The surface of the target covered by this binder was a patchwork. Helices supplied lysines, aspartates and exposed aromatic rings, strands added a tyrosine and a glutamine at one edge, and the loops between them carried mostly polar side chains. Such a surface offers charge pairing, hydrogen bonding and ring packing within a small area. The target was ERI1 exoribonuclease family member 3, and the binder was a minibinder of 87 residues. Every structure and every verdict on binding below came from computation, not from experiment.

Target sequence: VFGMPQVHWLQNLVKITYFSFLCLQEIIEFPILKLNGRTMEIESTFHMYVQPVVHPQLTPFCTEGIIGALYRVDEWMAKEGLLDPNVKSIFVTCGDWDLKVMLPGQCQYLGLPVADYFKQWINLKKAYSFAMGCWPKNGLLDMNKGLSLQHIGRPHSGIDDCKNIANIMKTLAYRGFIFKQTSKPF

Starting binder sequence: DLPEYENFEIIRDGKTLYLKVERKGDADLYDLRDDLFDYIEHQLGLSMVIDLSISDDGNTGYFKVEFSEDDDFSDDDFESILNFLLN

Predicted starting complex, target first:
């Protein structure tokens, strides 16, 4: 058991505001829970609200919302030991959109590379579907219902969504399910 | 507790779907986009791009779903999407 890599689950990138310019949606909340894959305990939380970038004519000061958040995520990842090559971690999202479409789109708009740790993840809907034999049409609501779990907090609160994802993962792991990467390599 | 949507209007034009839907209550149209995206990709095995435009009052969603030219978007796939949306 000693030396086994720990799997650290990272939760949804929550974004709400959509502007049609350049087909970008803006991330407004960036919550991450570090979940220990062996103990199923939350060891650390990163949580930041992100100021939206509305138009390309905004000053560089106004665009630092998401850029600053990405810098702080990287600092937090380093502080938590998640960048250590001997430590295995992977993001867990409720769906592919946040890491497959939303974050890469914002990075492309801003001329930024996507950090390597954002390029692979577990789609919780897919993991749930394999474990339970049915597709969770309404995401977290269906997964909570199917596992007889009480929903935590308000819908569309990013940090509350992460707590619900953690409970679903804990329940599936307790039932013996082994989580695997579901995203394609970037 | 489950999100509700109503008044679906769906038009198929080759490899493009146009969907108009009205949300009911506090349903989130971005959740529907995400759920539809995941369903199509993982249950039907199709690649697509989804654009969502929302009316000024926030209650009507206009989706444009463009399937990859490398995929065969079949009548069965279309029926599956209809069943996903309506049931």
């Amino acid at each position: 058991v000693f030396g086994m890599p720990q799997v650290h689950w990272l939760q949804n990138l929550v974004k709400i505001t959509y502007f049609s310019f350049l087909c970008l949606q803006e991330i407004i909340e960036f919550p991450i829970l570090k979940l220990n894959g062996r103990t199923m305990e939350i060891e650390s939380t990163f949580h930041m609200y992100v100021q939206p970038v509305v138009h390309p004519q905004l000053t560089p000061f106004c665009t630092e919302g998401i850029i600053g958040a990405l810098y702080r995520v990287d600092e937090w990842m380093a502080k938590e030991g998640l960048l250590d090559p001997n430590v295995k971690s992977i993001f867990v999202t409720c769906g592919d959109w946040d890491l497959k479409v939303m974050l890469p789109g914002q990075c492309q708009y801003l001329g930024l590379p996507v950090a390597d740790y954002f390029k692979q993840w577990i789609n919780l809907k897919k993991a749930y579907s394999f474990a339970m034999g049915c597709w969770p049409k309404n995401g977290l609501l269906d997964m909570n219902k199917g596992l007889s779990l009480q929903h935590i907090g308000r819908p569309h609160s990013g940090i509350d969504d992460c707590k619900n994802i953690a409970n679903i993962m804990k329940t599936l792991a307790y039932r013996g399910f082994i989580f695997k990467q579901t995203s394609k390599p970037f | 507790d489950l999100p509700e949507y109503e008044n679906f209007e769906i038009i198929r034009d080759g490899k493009t779907l146009y969907l108009k839907v009205e949300r009911k209550g506090d349903a989130d149209l971005y959740d529907l986009r995400d759920d539809l995206f995941d369903y199509i990709e993982h249950q039907l095995g199709l690649s697509m791009v989804i654009d969502l435009s929302i009316s000024d009052d926030g209650n009507t969603g206009y989706f444009k779903v463009e399937f990859s030219e490398d995929d065969d978007f079949s009548d069965d796939d279309f029926e599956s999407i209809l069943n996903f949306l309506l049931n």

In the starting model, the binder's first helix did most of the work. Its Phe37 packed on the target's Trp97, Lys100 and Val101, while its Asp38 paired with target Lys125 and approached Asp96, Asn123 and Trp135. The binder's N-terminal loop rested on target Asn138 and Leu141, and its second helix touched Lys137. Each mutant below was compared with the incumbent, the best design up to that point.

The first mutation, D35N, fell on helix 1 of the binder, where Asp35 formed a salt bridge with target Lys125. It was D35N that was evaluated, and the resulting mutant was predicted to be a tighter binder than the incumbent, so it was carried forward. Asn35 kept a hydrogen bond to Lys125 and also packed on target Lys137 and Asn138. The full charge was probably dispensable because the binder's Asp38 also paired with Lys125.

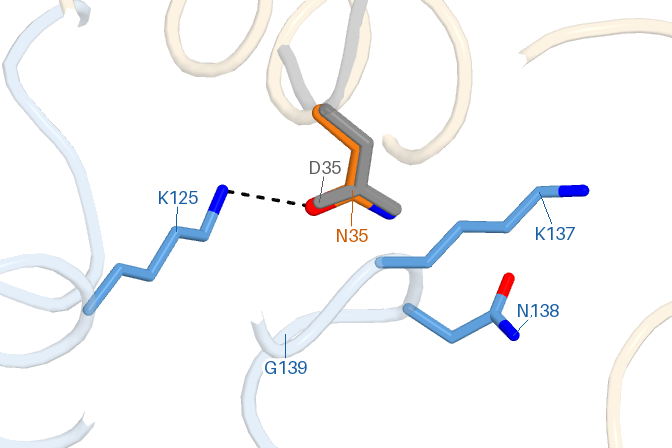
Close-up of D35N, with the old side chain in gray, the new one in orange and target residues Lys125, Lys137, Asn138 and Gly139 in blue. Dashes in these pictures mark polar contacts in a single prediction; the text goes by what most predictions agree on, which may be fewer bonds.

The next mutant combined D1E/L2S/R33G. In the binder's N-terminal loop, Asp1 and Leu2 made only glancing contacts around target Leu141; on helix 1, Arg33 hydrogen-bonded to Gln25 and packed on Trp97. For binding to the target, D1E/L2S/R33G was predicted to be detrimental, and the incumbent stayed. Glu1 and Ser2 held no steady contact, and Gly33 only grazed Trp97. Losing the long, charged arginine side chain may have contributed, but the three mutations were not separated.

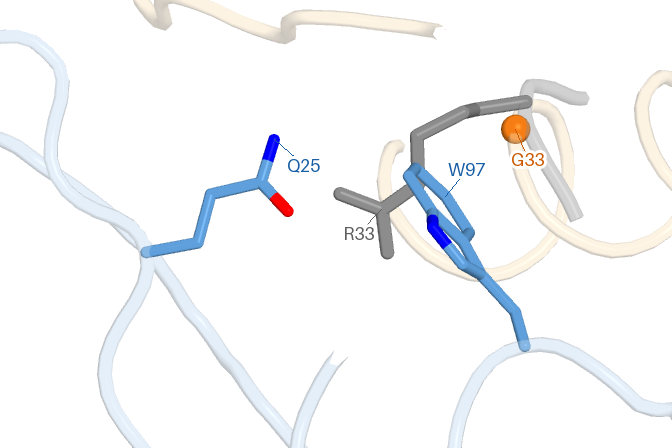
Close-up of R33G, with target residues Gln25 and Trp97.

H42F replaced a helix 1 histidine of the binder that hydrogen-bonded to target Asp96 and Asn123 and packed on Lys126 and Trp135. The effect of H42F on predicted binding was neutral, and the incumbent was retained. Phe42 gave up both hydrogen bonds but added packing on Phe130 to that on Lys126 and Trp135. Greater nonpolar contact probably offset the lost polar ones.

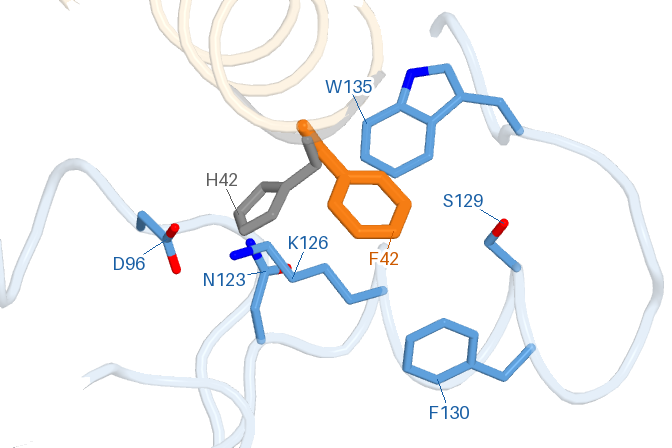
Close-up of H42F, with target residues Asp96, Asn123, Lys126, Ser129, Phe130 and Trp135.

D38L changed the most connected residue of the binder's helix 1. Asp38 formed a salt bridge with target Lys125, hydrogen-bonded to Asn123 and to the backbone of Asp96, and packed on Gly95 and Trp135, despite the nearby like charge of Asp96. In prediction, D38L was a severe setback, and it was dropped. The mutant's placement was too uncertain for its new contacts to be read. Leucine can neither pair with a lysine nor hydrogen-bond through its side chain, which probably explains much of the loss.

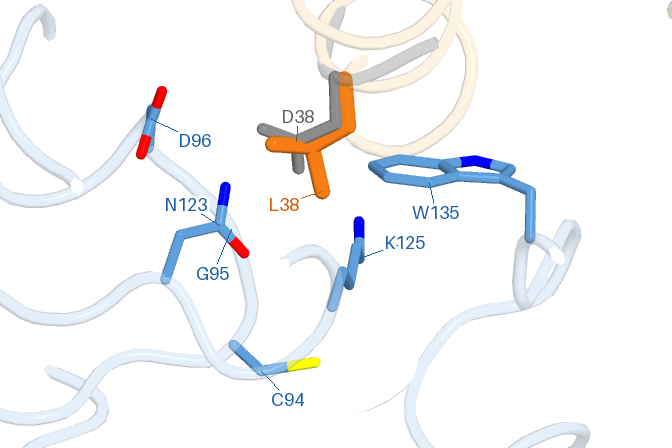
Close-up of D38L, laid onto the earlier design's pose, with target residues Cys94, Gly95, Asp96, Asn123, Lys125 and Trp135.

E41N lay one turn further along the same helix, where the binder's Glu41 formed a salt bridge with target Lys100 and sat near the like-charged Asp96. Predicted affinity was greatly diminished versus the incumbent, which therefore stood. Again the model gave no reliable position for the new side chain. Asparagine is polar but uncharged, so the lost attraction to lysine was the likely cost.

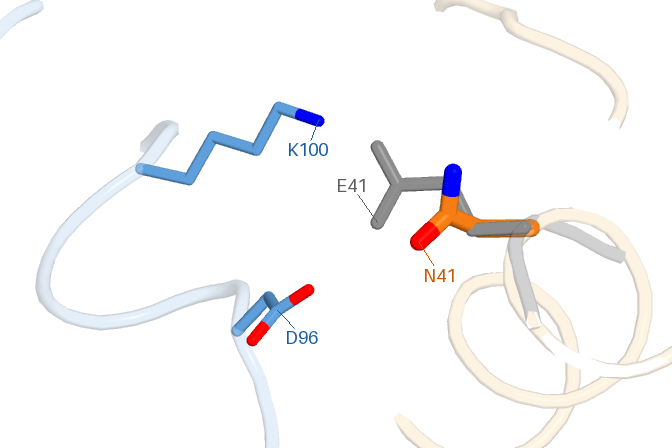
Close-up of E41N, laid onto the earlier design's pose, with target residues Asp96 and Lys100.

P3S moved to the binder's N-terminal loop, where Pro3 packed on target Asn138 and Leu141. The P3S mutant was predicted to show far weaker binding than the incumbent, and it was not kept. Its interface could not be modelled with confidence. One possible reason is that serine lacks the ring that makes proline's backbone rigid.

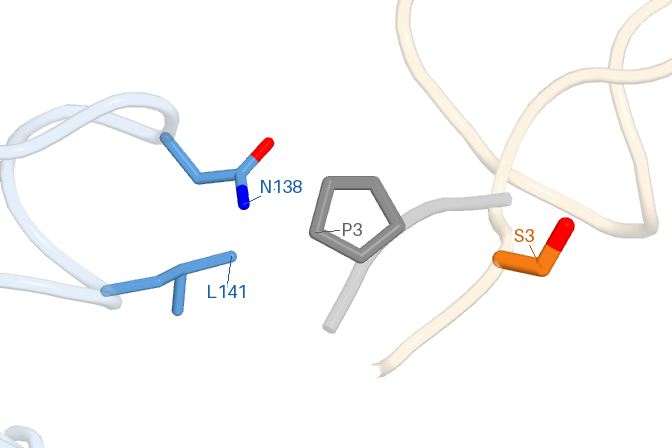
Close-up of P3S, laid onto the earlier design's pose, with target residues Asn138 and Leu141.

P3F tested a large aromatic side chain at the same position, again in place of the proline resting on Asn138 and Leu141. The resulting mutant was predicted to be a much looser binder than the incumbent, which remained in place. Phe3 packed on the same two target residues, so the contacts did not account for the result. Loss of proline's rigidity would fit here too, though this remains a guess.

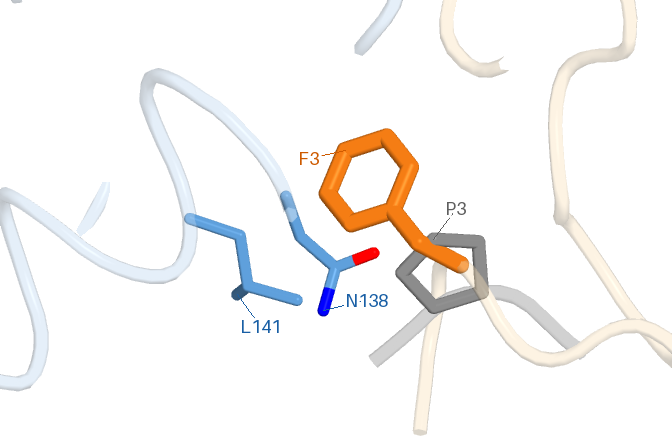
Close-up of P3F, with target residues Asn138 and Leu141.

D31K/R33Q/L85I altered both binder helices. On helix 1, Asp31 formed a salt bridge with target Lys15 and a hydrogen bond with His156, while Arg33 held Gln25 and Trp97; on helix 2, Leu85 merely brushed Lys137. For binding, the combination was predicted to be strongly detrimental, and the incumbent continued. No dependable contacts emerged for the new residues. Placing a lysine where an aspartate had faced Lys15 probably hurt, but the shares of the three mutations remained unknown.

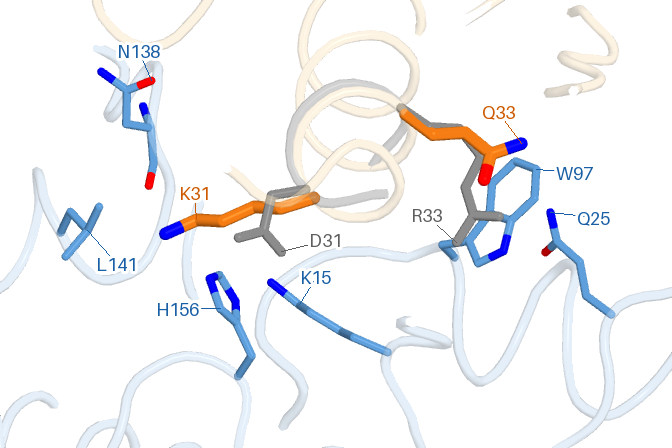
Close-up of R33Q and D31K, laid onto the earlier design's pose, with target residues Lys15, Gln25, Trp97, Asn138, Leu141 and His156.

L2K concerned the binder's N-terminal loop, where Leu2 lightly touched target Asn138, Leu141, Asp142 and Lys145. The effect on predicted binding was neutral, and the incumbent was kept. Lys2 only skimmed Asn138. With so little contact at the outset, there was probably little to lose.

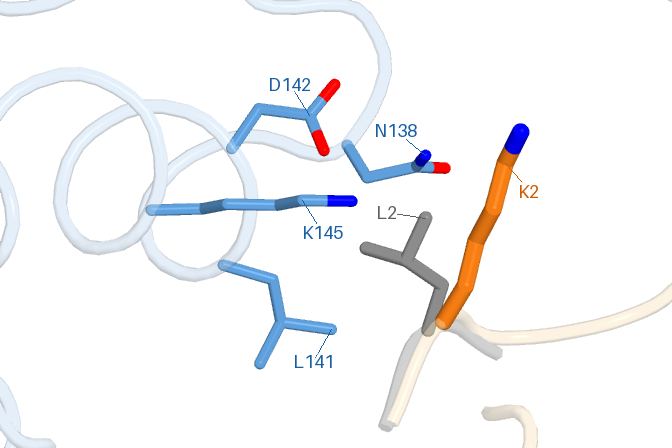
Close-up of L2K, with target residues Asn138, Leu141, Asp142 and Lys145.

D34Y replaced a helix 1 aspartate of the binder that packed on target Trp97 and lay close to the like-charged Asp98. In prediction this was another large setback, and the mutant was discarded. The new side chain could not be placed with confidence. Removing a like charge might have been expected to help, so the contacts did not explain the result; tyrosine's bulk may have been poorly accommodated.

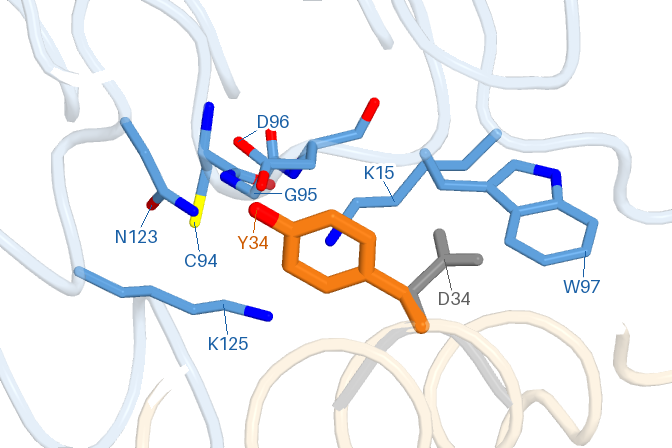
Close-up of D34Y, laid onto the earlier design's pose, with target residues Lys15, Cys94, Gly95, Asp96, Trp97, Asn123 and Lys125.

E4L returned to the N-terminal loop, where the binder's Glu4 had no steady contact with the target. Predicted affinity improved over the incumbent, and E4L became part of the new one. Leu4 packed on target Asn138, and the binder's Asp1 gained a salt bridge with Lys145, although Pro3 lost its packing on Asn138 and Leu141. A nonpolar side chain probably made better use of this position than an unpaired charge.

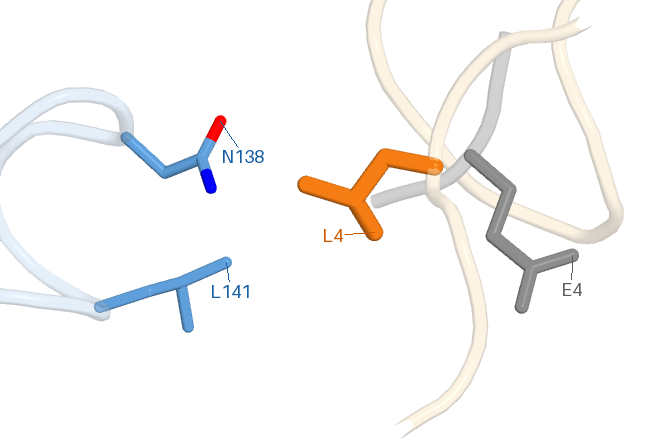
Close-up of E4L, with target residues Asn138 and Leu141.

R33E reversed the charge at the binder's Arg33, which hydrogen-bonded to target Gln25 and packed on Trp97. The mutant was expected, from the computed model, to be a far looser binder than the incumbent, which was left unchanged. Glu33 still reached Gln25 and Trp97, and even Tyr18, but contacts elsewhere on helix 1 were lost, including the hydrogen bond from Asp38 to Asn123. Since the local contacts survived, loss of the positive charge was the likelier problem.

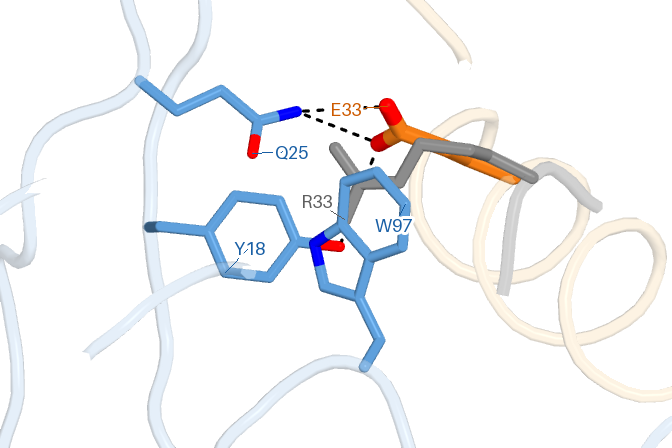
Close-up of R33E, with target residues Tyr18, Gln25 and Trp97.

Y39W/H42F/F63L joined two helix 1 mutations to one on a strand. The binder's Tyr39 only grazed target Trp135, His42 hydrogen-bonded to Asp96 and Asn123 and packed on Trp135, and Phe63 had no steady target contact. The resulting mutant was predicted to be a tighter binder than the incumbent, and it took over that role. Trp39 now packed on Trp135, Phe42 packed on Lys126, Ser129, Phe130 and Trp135, and Leu63 remained clear of the target. More aromatic surface probably helped, but H42F alone had earlier been neutral, and neither Y39W nor F63L was tested separately.

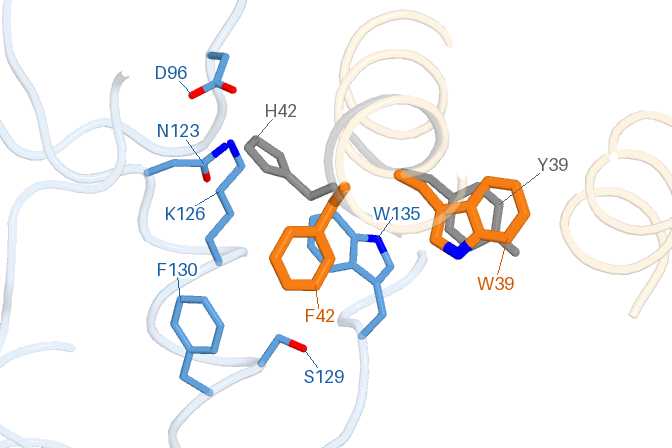
Close-up of H42F and Y39W, with target residues Asp96, Asn123, Lys126, Ser129, Phe130 and Trp135.

T16I altered a strand residue of the binder, Thr16, that had no steady contact with the target. For binding, T16I was predicted to be neutral, and the incumbent was retained. Ile16 made no steady contact either, which probably explains the indifference.

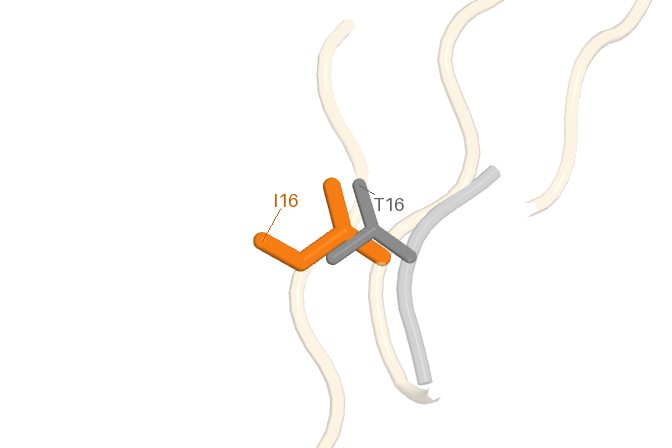
Close-up of T16I, with no target residue near enough to be drawn.

Y30F/F37Y/E41D made three conservative changes on the binder's helix 1. Tyr30 packed on target Tyr18 and hydrogen-bonded to its backbone, Phe37 packed on Trp97, Lys100 and Val101, and Glu41 now formed its salt bridge with Lys126. The combined effect on predicted binding was neutral, so the incumbent stood. Phe30 lost the hydrogen bond but kept its packing, while Tyr37 and Asp41 kept their predecessors' contacts. Preserved aromaticity and charge probably account for the tolerance, though small opposing effects could be hidden.

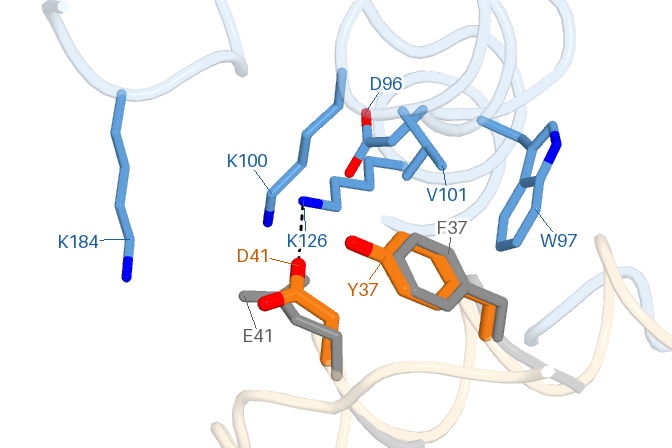
Close-up of F37Y and E41D, with target residues Asp96, Trp97, Lys100, Val101, Lys126 and Lys184.

The best design overall was therefore the starting binder carrying D35N, E4L, Y39W, H42F and F63L, and it was predicted to bind far better than the start.

Final binder sequence: DLPLYENFEIIRDGKTLYLKVERKGDADLYDLRDNLFDWIEFQLGLSMVIDLSISDDGNTGYLKVEFSEDDDFSDDDFESILNFLLN

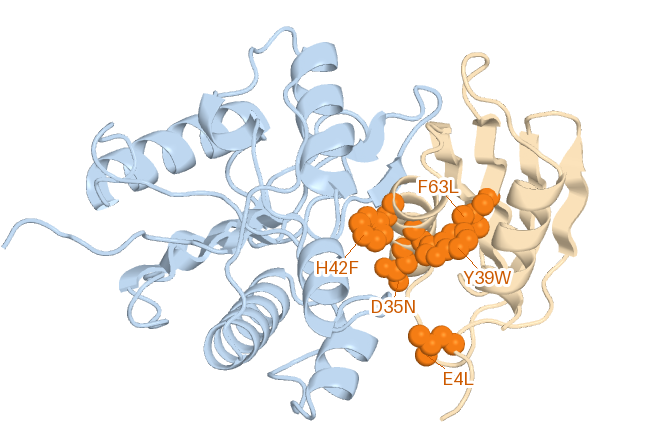
The whole final complex, with the target in pale blue, the binder in pale orange and the side chains that differ from the start as orange spheres.

Taken together, the predictions favor a binder whose first helix meets this target with acids and aromatic rings in fixed places. Position 38 calls for aspartate, facing Lys125 and Asn123, and position 41 for an acid within reach of Lys100 or Lys126; aspartate appeared to serve there as well as glutamate, though only in a joint test. Position 33 favors arginine beside Gln25 and Trp97: glutamate failed alone, while glycine and glutamine failed in company. Position 34 favors aspartate over tyrosine, for reasons the contacts leave open. Asparagine suits position 35, and aromatic residues suit 30 and 37.

Around Trp135 and Phe130, the predictions favor tryptophan at 39 with phenylalanine at 42, although the credit is shared with F63L. In the N-terminal loop they favor proline at 3 and leucine at 4, while position 2 tolerated lysine. What to avoid is removing the acids at 38 and 41, giving up the positive charge at 33, or replacing Pro3, even with a side chain that restores its contacts.